The binder covers a patch of the SUMO-conjugating enzyme UBC9-A made up of a helical face and the loops beside it. Leucines and a phenylalanine give this surface a nonpolar character, with arginines and acidic residues around them.

Target sequence: MGIWDSRPKGTPWENGMYKGQILFNNNFPYDPPTVKFDPPLFHPNVHYSGFVCLSLLNPTKDWRPNLTIREIILGIQFLLNDPNVNDPAQSEASSCFRQNRSSYDKRIRNQALAMPLTK

Starting nanobody (VHH): QVQLQESGGGLVQAGGSLRLSCAASGSTFIVLRMGWYRQAPGKEREQVAGIDFDGDTNYADSVKGRFTISRDNDTVYLQMNSLKPEDTAVYYCAAFVFGLSSGHSLSDYWGQGTQVTVSS

Folding the sequences together gives this model.
Amino acid sequence: MGIWDSRPKGTPWENGMYKGQILFNNNFPYDPPTVKFDPPLFHPNVHYSGFVCLSLLNPTKDWRPNLTIREIILGIQFLLNDPNVNDPAQSEASSCFRQNRSSYDKRIRNQALAMPLTK
Amino acid sequence: QVQLQESGGGLVQAGGSLRLSCAASGSTFIVLRMGWYRQAPGKEREQVAGIDFDGDTNYADSVKGRFTISRDNDTVYLQMNSLKPEDTAVYYCAAFVFGLSSGHSLSDYWGQGTQVTVSS
């Protein structure tokens, strides 16, 4: 288990600390790791269980064995403020994003305040 | 769409120097890696140098000690010193990019190439 900082600057996500785990199986690096936010995030590409759906973490899409942990984290940081709404992992955040962007952004800001930078 | 714009190629005498540059521009993306490749007539394209997001570098053995890759944000440079006739090739900028606006994907983008000719 680890703590990692995935804050995109200049976005509704800034000022939050989003904790999670990177989980490896015995076939790494041929299999991608899985990534889980705990607590789960309000985000279109994060399952209600907290697992991140990202093409970089999908062995049939963009996973490449030479991707570094650093590059995975950068990809997740980018995903936070640039969701893939064409392949959502949760309906609540995805519907909000598509139907009421202002409300979506407010939910993200409130979420960030609830997960403060405690250093 | 990411676009790569190269500059700095040309004709130089053996032992001389050139500095190539390449800037990535376009819509929302993150550039994970950038690099320089070259292709001489009748040969396969080969990697010359690479640099990642944090500035860690790698080089082909044939250019170690003579070429230096560096990066400033989404602009990559290749300082080429002690040039040899064997370095004559078309040099291509490449970028390994994630996060295109119409859908998330991991893609390689290539510049148009710039000719480097080293005369003996």

All structures and binding effects described here are computed predictions, and none has been measured. Residues are numbered sequentially along each chain, not by an antibody scheme.

In the starting model, the binder's CDR1 and CDR2 lie mainly against the target's helical residues R70, E71, L74 and F78. CDR3 also meets the helix and reaches the target loops around L56, R64 and D82. Every mutation is in the binder, and each mutant is compared with the reference, the best design up to that point.

## Mutant 1: D108E

D108, in CDR3, forms a salt bridge with the target's R64. Lengthening it to glutamate leaves predicted affinity about the same, and the starting design remains the reference. E108 keeps the charge but finds no lasting partner, which suggests that this bridge contributes little.

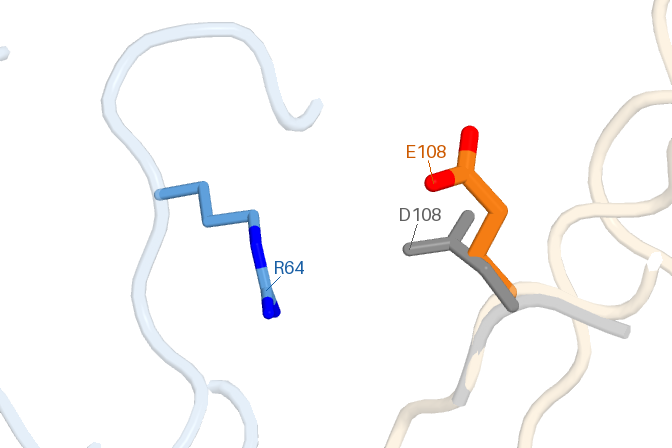
D108E beside target R64, with the old side chain in gray, the new one in orange and the target in blue. Dashes in these pictures mark polar contacts in a single prediction; some don't hold up in repeat predictions, and the text doesn't count them.

## Mutant 2: R33M

Methionine replaces R33 of CDR1, which pairs with target E71 and hydrogen-bonds to the backbone of target N66. Predicted affinity decreases sharply. The binder can no longer be placed reliably on the target, probably because methionine offers length without arginine's charge or hydrogen-bond donors.

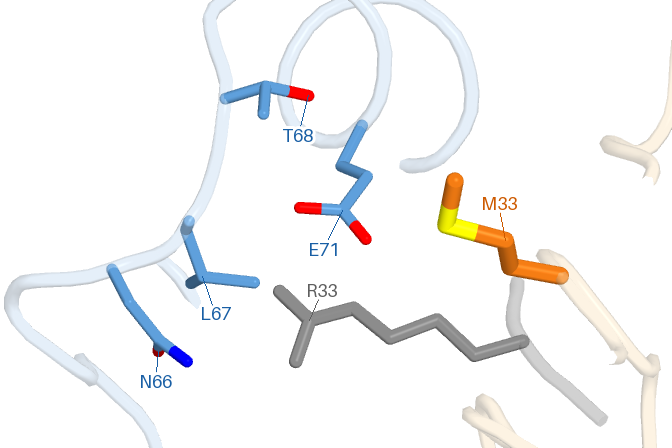
R33M with target N66, L67, T68 and E71.

## Mutant 3: T28N

T28, also in CDR1, rests against the target's F78. Asparagine here makes no appreciable difference in silico and is not kept. N28 only grazes target F78 and D82, so the threonine's packing seems dispensable.

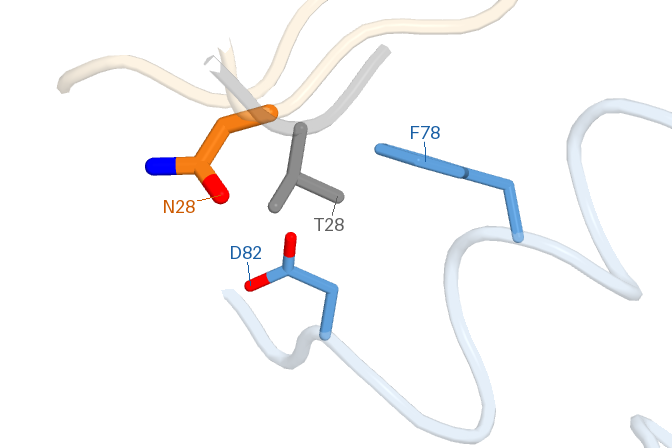
T28N near target F78 and D82.

## Mutant 4: L32I

L32 of CDR1 sits against target E71 and L74, and this mutation swaps it for its isomer. The change is expected to hurt badly. No dependable binding pose emerges, so contacts cannot explain the result. One possibility is that isoleucine, which branches closer to the backbone, does not fit the space that leucine occupies.

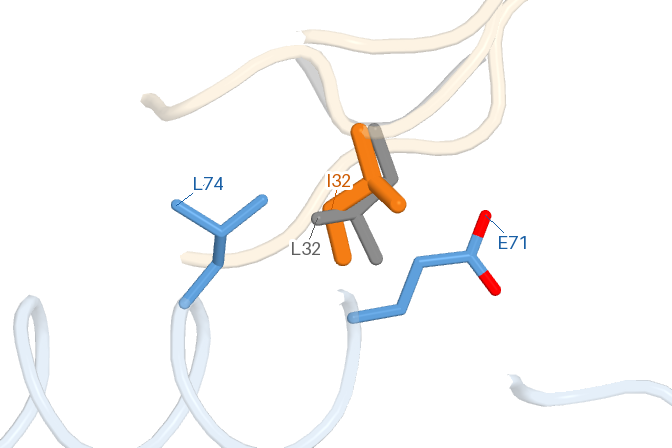
L32I with target E71 and L74.

## Mutant 5: R33P

Proline takes the place of R33, the binder's link to target E71 and the N66 backbone. This mutant underperforms in silico by a wide margin and has no trustworthy pose. As with methionine, losing arginine's polar interactions is the likely cause, and proline may also distort the backbone.

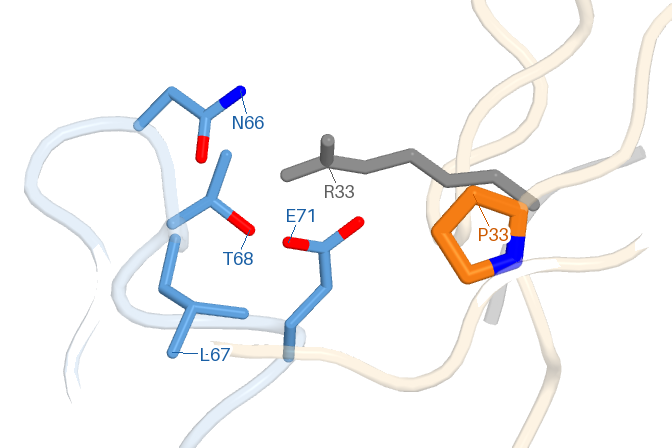
R33P laid onto the reference pose, with target N66, L67, T68 and E71.

## Mutant 6: L106H

L106 of CDR3 nestles among target L56, D62, R64 and L67, and its backbone hydrogen-bonds to D62. With histidine there, the modelled interface deteriorates. H106 retains only a faint contact with D62, suggesting that a flat, polar ring is a poor match for a site lined partly by leucines.

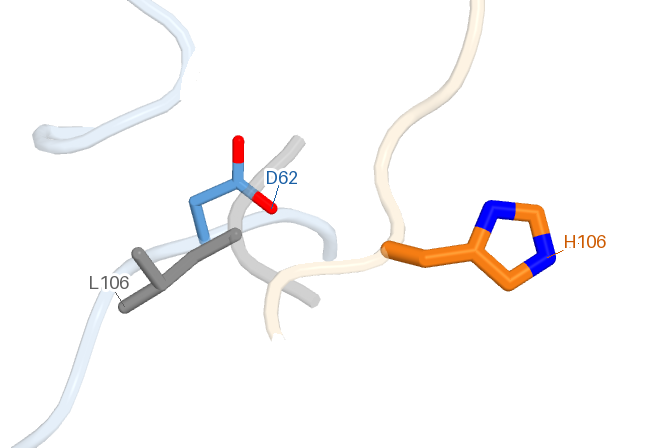
L106H near target D62, with the old binder laid onto the new pose.

## Mutant 7: D54Y

In CDR2, D54 lies against target R70 and forms a salt bridge with it. The tyrosine mutant performs on a par with the reference in silico and is not adopted. Y54 still leans on R70 and hydrogen-bonds to its backbone, while binder D52 and D56 take over the charge pairing, which may offset the loss. Elsewhere, binder L100 meets target F78 and binder L106 leaves target L56.

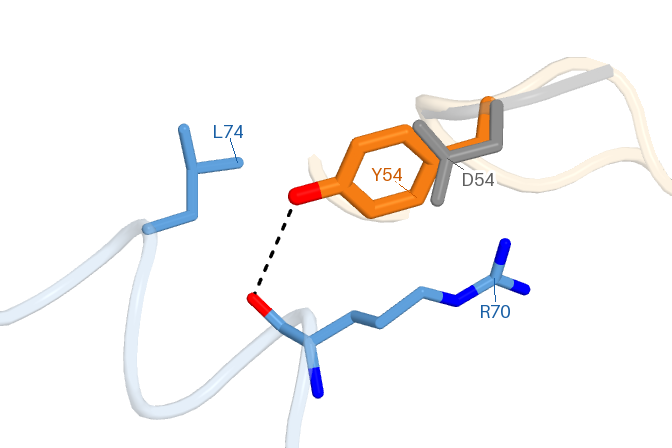
D54Y with target R70 and L74.

## Mutant 8: F96E

Glutamate replaces F96, a CDR3 residue in contact with target R64 and L67. The result is a large decrease in predicted affinity. E96 does form a salt bridge with R64, but neither it nor binder L106 now packs against L67. The new ion pair probably cannot repay the cost of putting a charge beside this nonpolar patch.

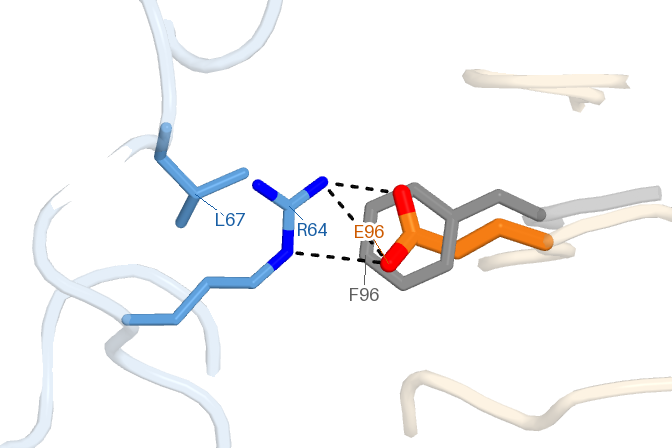
F96E with target R64 and L67.

## Mutant 9: F53Y

F53 of CDR2 rests on the target's L74, and tyrosine adds a hydroxyl to its ring. The mutation is expected neither to help nor to hurt, so the reference stands. Y53 keeps the L74 contact, and the ring appears to do the same job as before. Binder L106 again loses touch with target L56, at no evident cost.

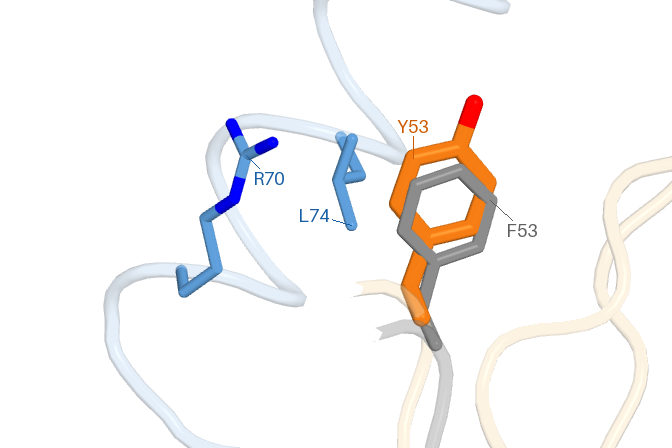
F53Y near target R70 and L74.

## Mutant 10: G99P

G99, in CDR3, only brushes target F78. When it becomes proline, the modelled interface deteriorates severely. P99 makes no stable contact, and the binder shifts. Its T28, I30 and F98 lose their packing on target F78, L74 and L56 respectively, while its F53 and L100 settle on F78 and its R33 on E71. The loop may depend on glycine's small size or backbone freedom.

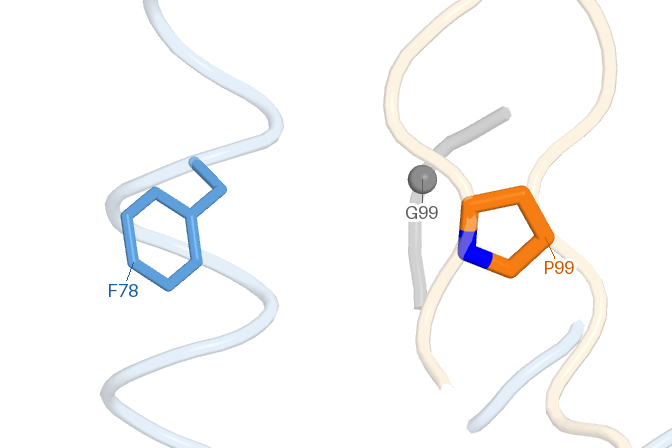
G99P near target F78.

## Mutant 11: F29Y

Tyrosine replaces F29 of CDR1, which has only a marginal contact with target F78. Predicted affinity holds about level, and the mutation is not carried forward. Y29 is just as peripheral, so its hydroxyl presumably has little to act on.

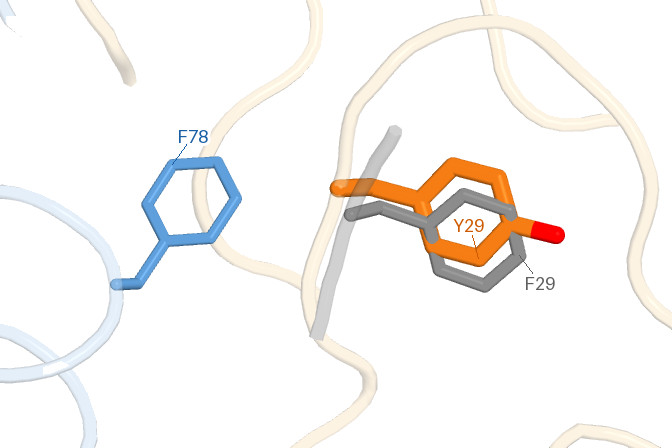
F29Y near target F78.

## Mutant 12: G99V

Valine puts a branched side chain at G99, where the binder skims target F78. The mutant underperforms heavily in silico. V99 finds no steady partner, and although binder L100 gains F78, binder T28 and L32 come away from target F78 and L74 respectively. Together with the proline result, this suggests that the glycine matters by shaping the loop.

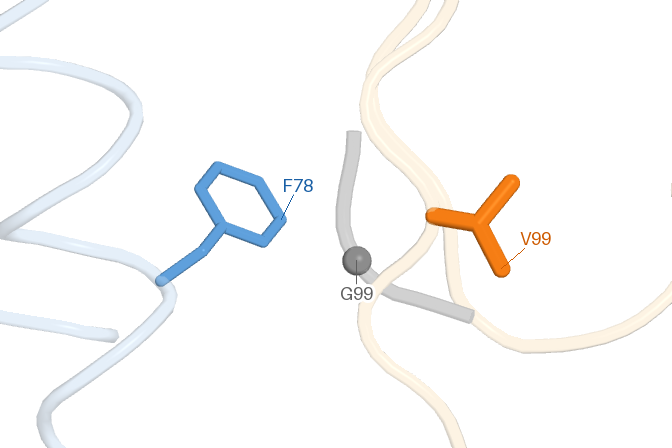
G99V near target F78.

## Mutant 13: T28R

Arginine replaces T28, the CDR1 residue lying on target F78. Predicted affinity increases, and this mutant becomes the reference. R28 trades the F78 packing for a salt bridge with target D82. Length and positive charge are the likely advantages, since the shorter, neutral asparagine hardly reaches D82.

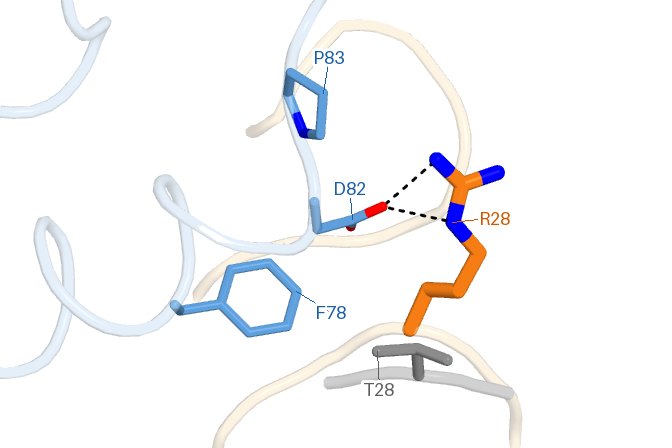
T28R with target F78, D82 and P83.

## Mutant 14: F53V

With T28R in place, valine replaces the F53 ring that covers target L74. This is expected to hurt. V53 touches both R70 and L74, and binder H104 picks up target P83. However, binder L32 loses L74, and binder F96 loses target R64 and L67. Since tyrosine is tolerated, a large ring here may help seat the rest of the binder.

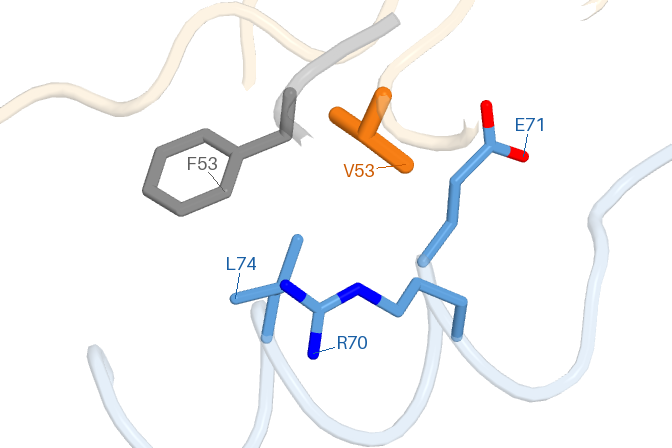
F53V with target R70, E71 and L74.

## Mutant 15: L106P

In the current reference, L106 contacts target L56, D62, R64 and L67, with backbone hydrogen bonds to D62 and R64. Proline at this position decreases predicted affinity. P106 keeps the packing on L56 and D62 and the bond to R64 but gives up the rest, and binder H104 loses its bond to the side chain of target D82. Proline has no backbone NH to donate and, like histidine, seems unable to fill the site as leucine does.

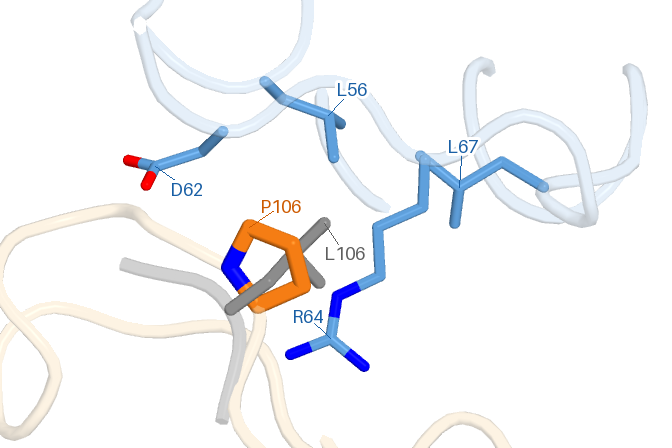
L106P with target L56, D62, R64 and L67.

## Mutant 16: L32I

Isoleucine again replaces L32, which still lies against target E71 and L74 in the T28R reference. The mutant underperforms greatly in silico, once more without a reliable pose. The added salt bridge at R28 apparently cannot make up for the altered side-chain shape.

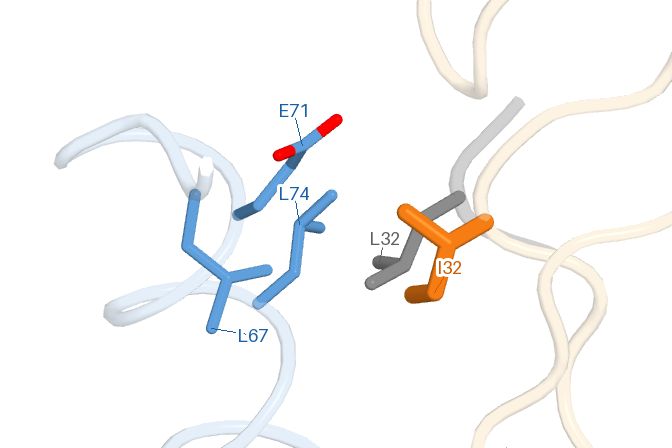
L32I with target L67, E71 and L74.

## Mutant 17: F96L

Leucine replaces F96, whose ring sits against target R64 and L67. The modelled interface improves, and F96L joins T28R in the reference. L96 touches those residues only lightly, and binder L106 loses its backbone bond to R64, so the contacts do not explain the gain. A smaller side chain may ease crowding while staying nonpolar, unlike glutamate.

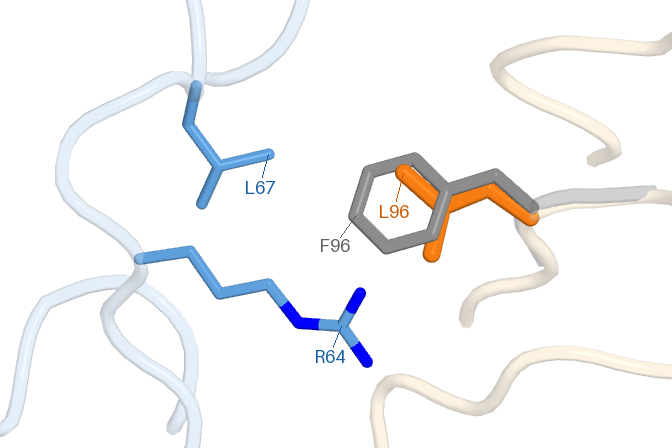
F96L with target R64 and L67.

## The resulting design

The best design is T28R/F96L, which far outperforms the starting nanobody in silico and has a confidently predicted interface.

Final sequence: QVQLQESGGGLVQAGGSLRLSCAASGSRFIVLRMGWYRQAPGKEREQVAGIDFDGDTNYADSVKGRFTISRDNDTVYLQMNSLKPEDTAVYYCAALVFGLSSGHSLSDYWGQGTQVTVSS

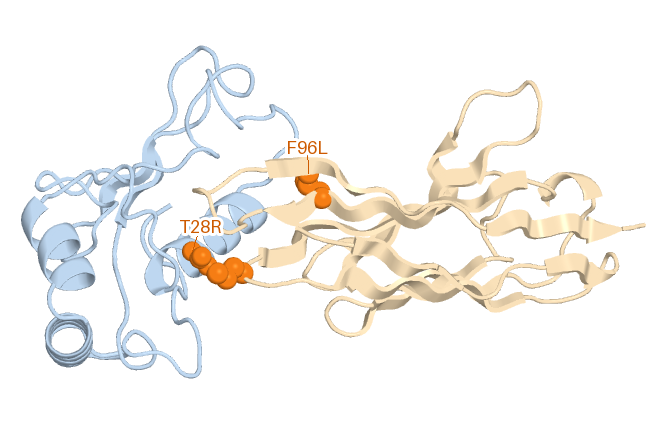
The final complex, with the target in pale blue, the binder in pale orange and the T28R/F96L side chains as orange spheres.

## What the target wants

Along the target's helix, the predictions favor a binder with leucine at 32 against E71 and L74, arginine at 33 for E71 and the nearby N66 backbone, and an aromatic ring at 53 over L74. At the target's loops, they favor arginine at 28 to reach D82, leucine at 106 among L56, D62, R64 and L67, and a nonpolar residue at 96, with leucine ahead of phenylalanine. Binder I30 and F98 cover nonpolar surface around target F78, and binder H104 hydrogen-bonds to target S55 and D82, though no mutant tests these positions.

The models tolerate F29Y, D54Y and D108E, so those positions appear to offer some freedom. They disfavor isoleucine at 32, removing the arginine at 33, shrinking 53 to valine, an acid at 96, proline or valine in place of G99, and histidine or proline at 106. A new salt bridge is favored where it replaces dispensable packing, as at 28, but not where it disturbs the nonpolar contacts around target L67.